Side-chain changes in a nanobody against a tautomerase-like protein

The target was a 4-oxalocrotonate tautomerase-like domain-containing protein from Betaproteobacteria.

Target sequence: MPILMLKIAPLQNPERYQALAAALTRLTADILGKRAEVTAVVIDDLPRARWWVGGGAVQGATALLEIGITAGTNTEAEKARFIDAAYRELQRQLAPDGGFELASYVTVRELPATDWGYGGRTQRARQLARSTA

Starting nanobody, numbered sequentially along the chain: QVQLVESGGGLVQAGDSLRLSCAASGLTSDDWAMGWFRQAPGREREFVASILLSTGSKYGTDSVKGRFAISRDNAKNTMYLQMNSLKPEDTAVYYCAAYDPFLDERDLDYWGQGTQVTVSS

Backbone model:
């Protein structure tokens, strides 16, 4: 049940958004074991002039990816593999000819099961309901 | 208790069709997903297709897109997998599953016993 929030520079086109969302959904399922049918990907893009590293505007492509997951549902090894694979996929799609900004971050945000959910219910409430079914 | 019973497996030739059925009982609400998974010898169980019971929304893995179709008969509490243009690579034990699609805990999933599908060349 993850949420992925992706920011990228420079501005992209709709075909790129679709390709990125599809690839990130697949990696999330393959590496983190998440259910693809409810994996959400939200994409924002920016001109390079609004993205700064080391006090300078970025010269190449760059990205910031944040994935929200329920705490305790993935191992350290799985998170490490996801961070590497997601970075490489972003590089492959956004900078196939090189120049991908090294300070492109992938963040795994672990959320307590009490602190997020959907359909008006926390993940903890869903876990408890299913444990007693 | 949730119980799932698969049927419809068998031995077929490449290019043939089969329809798998999964009869479900004990699903007391519509906030479940039902799905098909398969496991070939020596491989991990893999997702094939699913349907969300609340919306009827359907999902399928890329390797079966355009060839397999999931459907559900609400009146009979039965889910189907229509498998067309079968290939030897589709040979596996096919499992029906029922699960909360918004939870990752696999020990909370319900599974059928599986039905063998064998596709000869």

However plausible they seem, the structures and binding effects described here were computed, not measured.

1. The first design changed phenylalanine 102 to tyrosine and leucine 103 to asparagine in the binder's CDR3 loop. It ranked lower than the starting nanobody, which remained the template, the best design so far. Phe102 had nestled among the target's Met1, Val38, Tyr118 and Arg126, while Leu103 lay along a target helix at Arg126, Gln127 and Arg130. The variant could not be placed reliably. Added polarity may have suited these packing sites poorly, but neither change was tested alone.

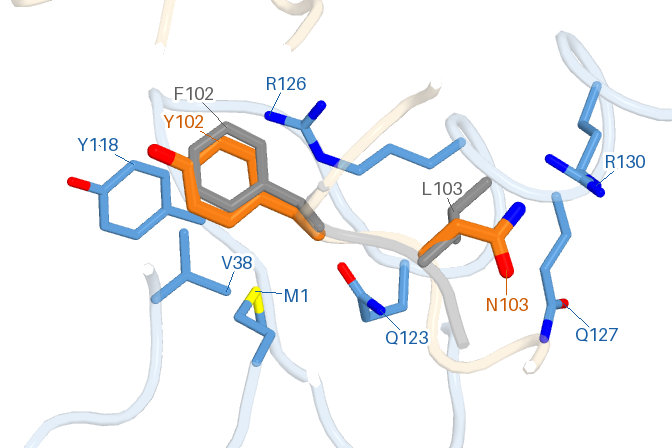
Phenylalanine 102 to tyrosine and leucine 103 to asparagine, with old side chains gray, new ones orange and target residues, including Met1, Tyr118 and Arg130, blue. These views use one predicted model apiece and draw its polar contacts as dashes; the description keeps to bonds found in a majority of the models.

2. Changing tyrosine 110 to leucine, at the end of CDR3, left the ranking about level, and the template was kept. The tyrosine had only grazed the target's Ala133, and leucine found no lasting partner, so there was apparently little to lose.

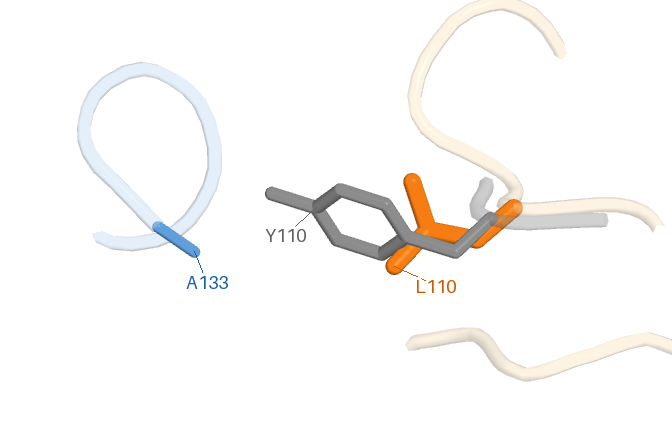
Tyrosine 110 to leucine, with the target's Ala133.

3. The predicted effect of changing leucine 108 to lysine in CDR3 was roughly neutral, so leucine stayed. Both side chains rested against the target's Arg130, and lysine also reached the neighbouring Ser131. Its hydrocarbon stem probably stood in for leucine.

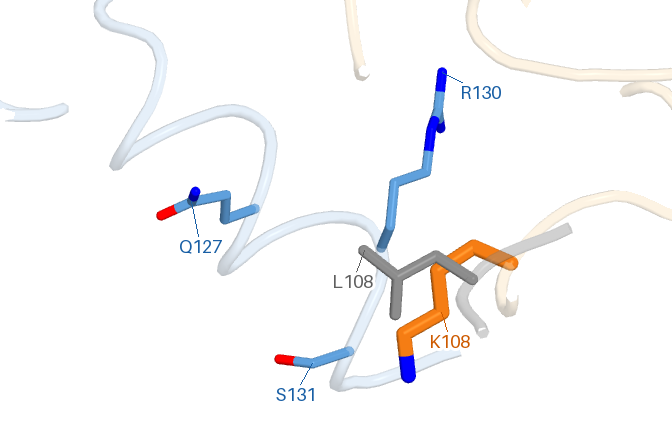
Leucine 108 to lysine, with the target's Gln127, Arg130 and Ser131.

4. A change of aspartate 104 to serine in CDR3 scored about even with the template and was not adopted. Aspartate had formed a salt bridge with the target's Lys34 and a hydrogen bond to its Met1 backbone. Serine simply hydrogen-bonded to Lys34, suggesting that a small polar group could serve here without a charge.

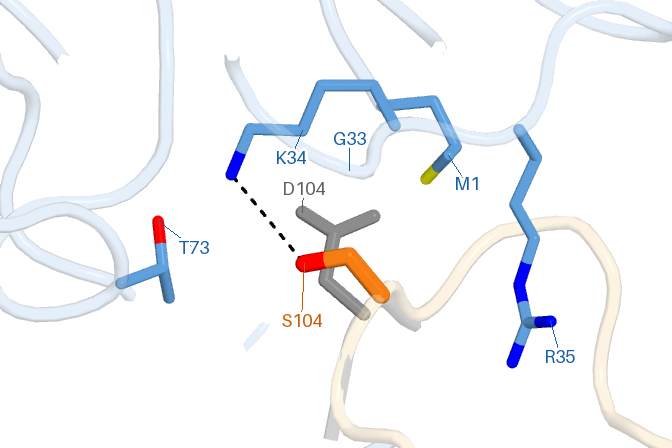
Aspartate 104 to serine, with target residues including Met1 and Lys34.

5. Changing tyrosine 99 to arginine and proline 101 to alanine, both in CDR3, brought a large predicted loss, and neither was kept. Tyr99 had leaned on the target's Arg35 and hydrogen-bonded to its Glu37, whereas Pro101 only brushed that loop. No dependable binding arrangement emerged. A new positive charge beside Arg35 was a plausible cause, though the paired changes left this uncertain.

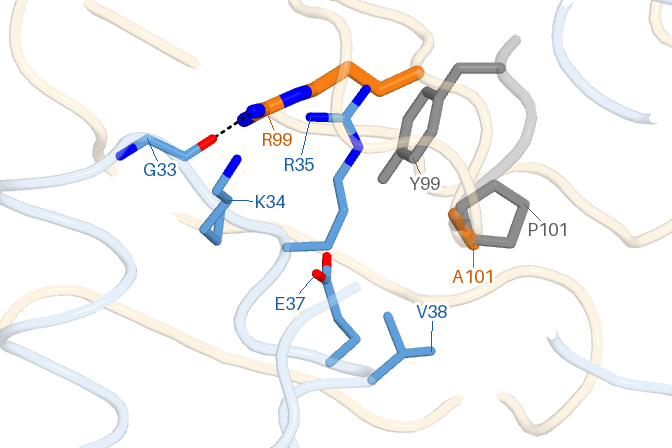
Tyrosine 99 to arginine and proline 101 to alanine, with the target's Arg35, Glu37 and Val38.

6. With a change of alanine 33 to serine in CDR1, the modelled interface improved, and this design became the template. Alanine had lacked a stable partner, but the serine hydrogen-bonded to the target's Glu37. A carboxylate can accept several hydrogen bonds, and the small hydroxyl probably supplied another without crowding. Elsewhere, the binder's Asp31 gained a salt bridge to target Arg126 and its Pro101 settled against target Arg35 and Glu37, although its Leu103 and Asp104 lost some contact with that loop.

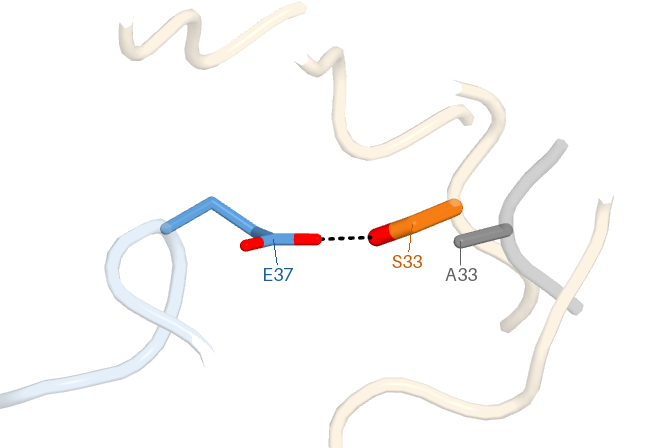
Alanine 33 to serine, with the target's Glu37.

7. The next design changed aspartate 31 to asparagine and serine 33 to proline in CDR1. It scored far below the template and was discarded. Asp31 had formed salt bridges with the target's Arg121, Arg126 and Arg130, which neutral asparagine cannot do, and proline lacks the hydroxyl that had bonded to target Glu37. Either loss could have mattered, and the variant had no trustworthy placement to inspect.

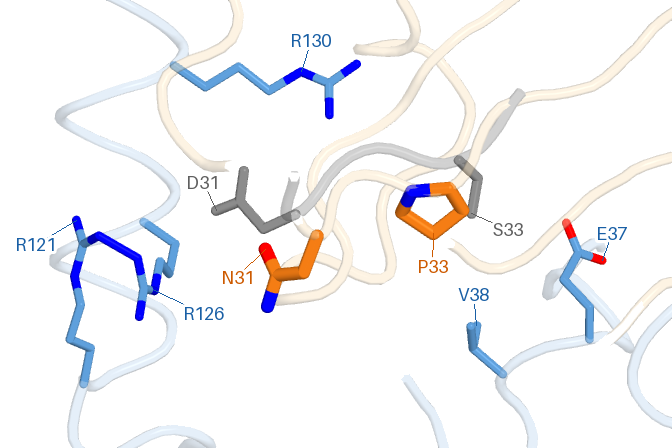
Aspartate 31 to asparagine and serine 33 to proline, with the target's Glu37, Arg121, Arg126 and Arg130.

8. Changing leucine 103 to methionine in CDR3 had a negative predicted effect, so the template stood. Methionine touched the same target residues as leucine, Arg126, Gln127 and Arg130, so its own contacts did not explain the result. The cost may have been indirect, since the binder's Asp31 lost its salt bridges to Arg126 and Arg130 and its Trp32 came away from Arg130.

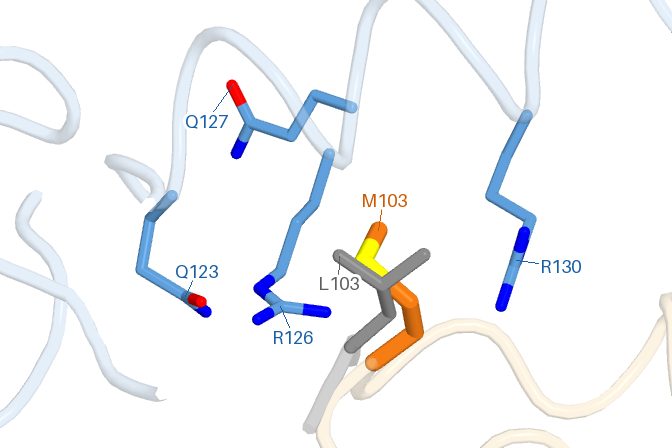
Leucine 103 to methionine, with the target's Arg126, Gln127 and Arg130.

9. A design changing proline 101 to leucine in CDR3 ranked far lower and was set aside. Proline had fitted against the target's Arg35, Glu37 and Val38, whereas the leucine variant found no convincing position. The larger, branched side chain may have been too bulky so close to this loop.

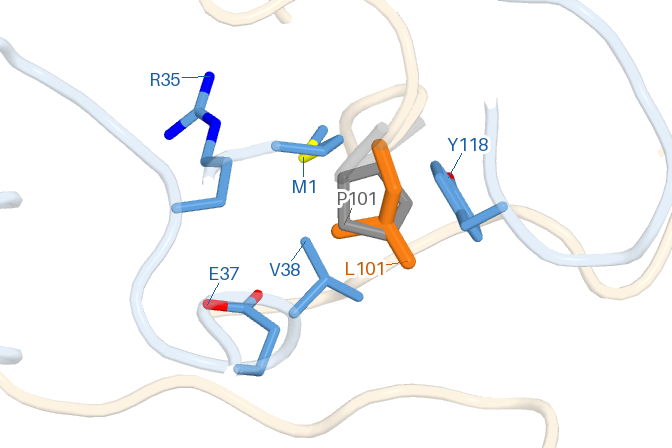
Proline 101 to leucine, with target residues including Arg35, Glu37 and Val38.

10. On changing aspartate 109 to tyrosine in CDR3, the modelled interface deteriorated sharply, and aspartate was retained. Its salt bridge with the target's Arg35 gave way to a hydrogen bond and packing against the same residue. The binder's Asp104 gained contact with target Thr70, while its Leu108 lost contact with target Arg130. Touching Arg35 was apparently no substitute for balancing its charge.

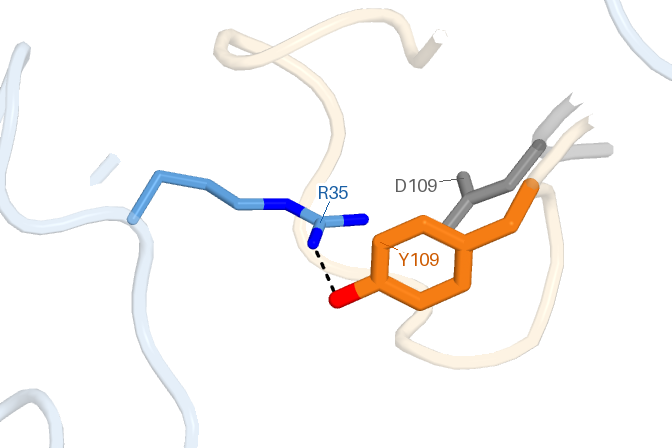
Aspartate 109 to tyrosine, with the target's Arg35.

11. Changing proline 101 to alanine and phenylalanine 102 to proline in CDR3 gave a predicted gain, and both entered the template. Ala101 only skimmed the target's Arg35, Glu37 and Val38. Pro102 sat against the target's Met1, Tyr118 and Arg126, giving up phenylalanine's contact with Val38 but preserving the backbone hydrogen bond to Gln123. The binder's Asp104 regained contacts with target Met1 and Lys34, although its Asp31 lost the salt bridge to target Arg130. Proline restricts the backbone, so moving it along by one position may have shaped the loop more favorably.

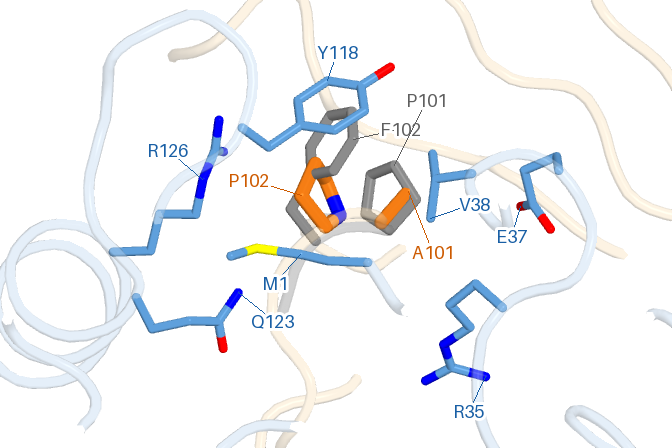
Proline 101 to alanine and phenylalanine 102 to proline, with target residues including Met1, Val38, Tyr118 and Gln123.

12. A design changing leucine 103 to methionine and leucine 108 to glutamine in CDR3 scored above the template and replaced it. Met103 touched only the target's Arg130, where leucine had also reached Arg126 and Gln127. Gln108 still lay against Arg130 but added hydrogen bonds through both side chain and backbone. The binder's Tyr110 also bonded to Arg130, and its Glu105 and Arg106 reached target Thr73. Since methionine alone had ranked lower in design 8, glutamine was the likelier contributor, though the templates differed and it was not tested by itself.

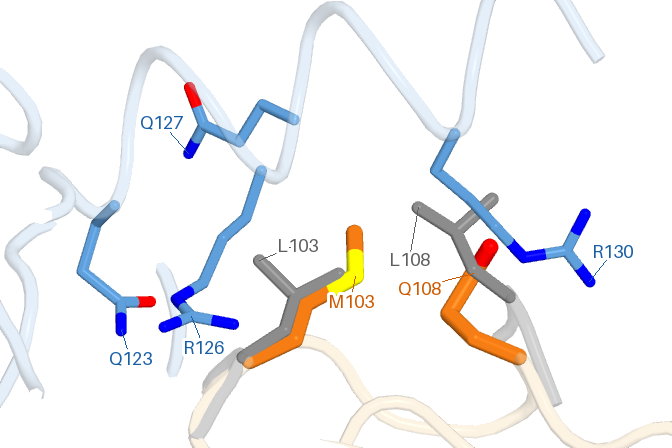
Leucine 103 to methionine and leucine 108 to glutamine, with the target's Arg126, Gln127 and Arg130.

13. For tyrosine 99 to arginine together with glutamine 108 to leucine, both in CDR3, the predicted effect was strongly negative, and the template was unchanged. The variant, which could not be positioned with confidence, lacked both the tyrosine that met the target's Arg35 and Glu37 and the amide that bonded to its Arg130. Earlier templates had accommodated Leu108, so suspicion again fell on Arg99, without isolating it.

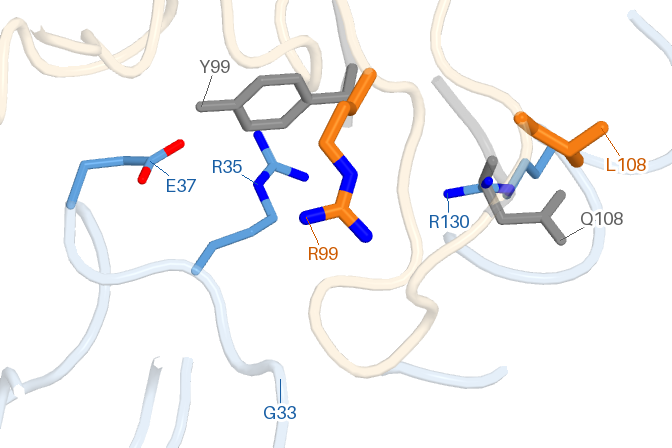
Tyrosine 99 to arginine and glutamine 108 to leucine, with the target's Arg35, Glu37 and Arg130.

14. Changing proline 102 to tryptophan and glutamine 108 to leucine in CDR3 produced a large predicted loss, and both were dropped. Tryptophan still touched the target's Met1, Val38 and Tyr118, but lost proline's contact with Arg126 and its backbone-to-backbone hydrogen bond with Met1. Leu108 lay against target Arg130 without hydrogen bonds, and the binder's Asp104 parted from target Thr70. The bulky ring, the missing amide or both may have been responsible.

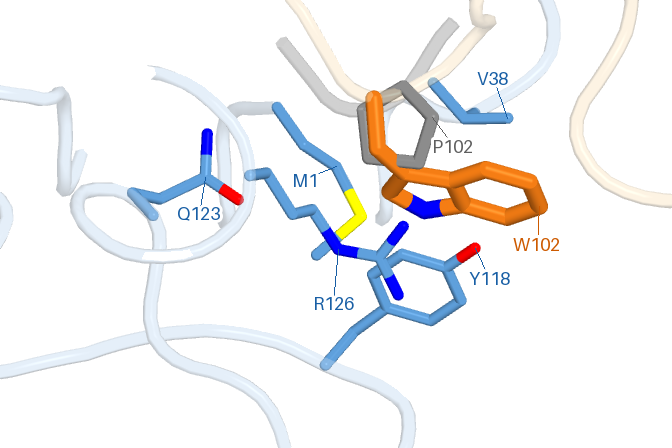
Proline 102 to tryptophan, with target residues including Met1, Val38 and Tyr118.

15. Serine 50 to methionine in CDR2, combined with proline 102 to aspartate in CDR3, ranked far lower, leaving the template in place. Ser50 had hydrogen-bonded to the target's Glu37, a role methionine cannot fill. Aspartate brought a charge to the largely nonpolar site formed by the target's Met1, Val38 and Tyr118. Either could have been costly, but no credible complex was available to distinguish them.

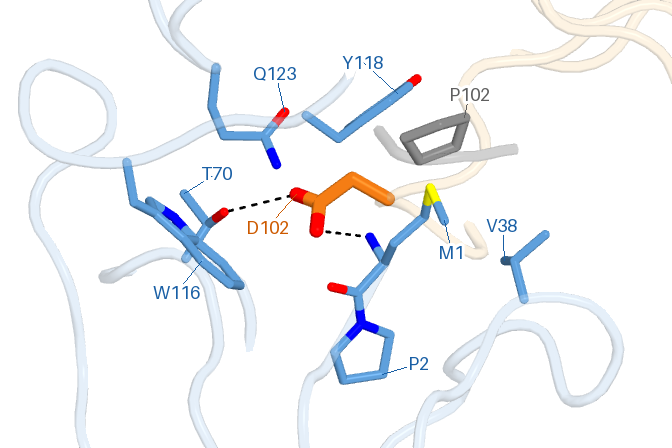
Proline 102 to aspartate, with target residues including Met1, Val38 and Tyr118.

16. After changing methionine 103 to proline and aspartate 104 to valine in CDR3, the design scored far below the template and was not kept. Met103 had rested on the target's Arg130, and Asp104 had hydrogen-bonded to its Met1, Lys34, Thr70 and Gln123, partly through backbone atoms. The variant's placement was uncertain. Valine's side chain cannot form hydrogen bonds, and a second consecutive proline may have distorted the loop.

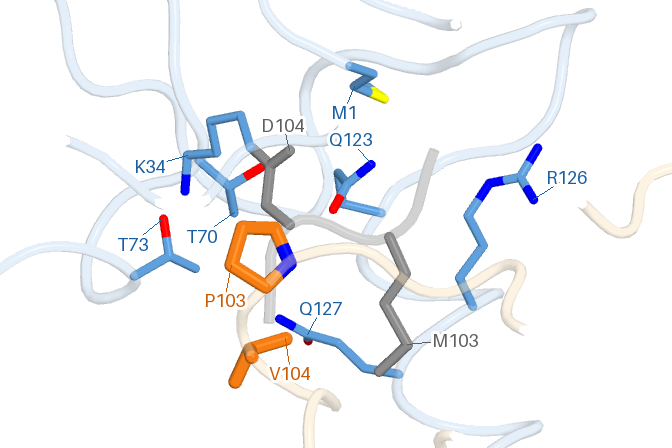
Methionine 103 to proline and aspartate 104 to valine, laid onto the earlier design's pose, with target residues including Met1, Lys34, Thr70 and Gln123.

The best overall was design 12, which differed from the start in carrying Ser33, Ala101, Pro102, Met103 and Gln108. It ranked far higher than the starting nanobody, and its interface was predicted with moderate confidence.

Final sequence: QVQLVESGGGLVQAGDSLRLSCAASGLTSDDWSMGWFRQAPGREREFVASILLSTGSKYGTDSVKGRFAISRDNAKNTMYLQMNSLKPEDTAVYYCAAYDAPMDERDQDYWGQGTQVTVSS

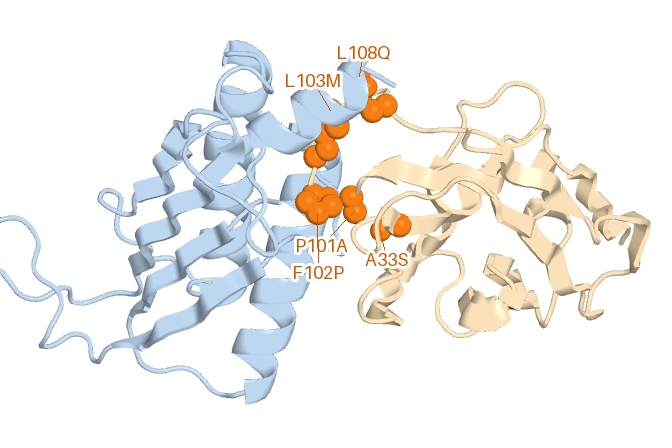
The final complex, with the target pale blue, the binder pale orange and side chains that differ from the start as orange spheres.

Against the target loop from Lys34 to Val38, the predictions favored hydroxyl groups at binder positions 33, 50 and 99 to hydrogen-bond with Glu37, and an aspartate at 109 to pair with Arg35. Along the target's arginine-rich helix, they favored a binder with aspartates at 31 and 100 facing Arg126 and a hydrogen-bonding glutamine at 108 facing Arg130. Binder position 103 packed there with leucine or methionine, though methionine ranked higher only alongside Gln108.

Between these regions, the favored binder had a compact residue at 101 and a nonpolar one at 102 against the target's Met1, Val38 and Tyr118, best as alanine followed by proline, with a small polar residue at 104. The predictions argued most directly against extra bulk at 101 and against trading the acid at 109 for an aromatic ring. On the weaker evidence of paired changes, they also discouraged arginine at 99, a charged or oversized residue at 102, proline at 33 or 103, loss of the charge at 31, and nonpolar side chains at 50 or 104.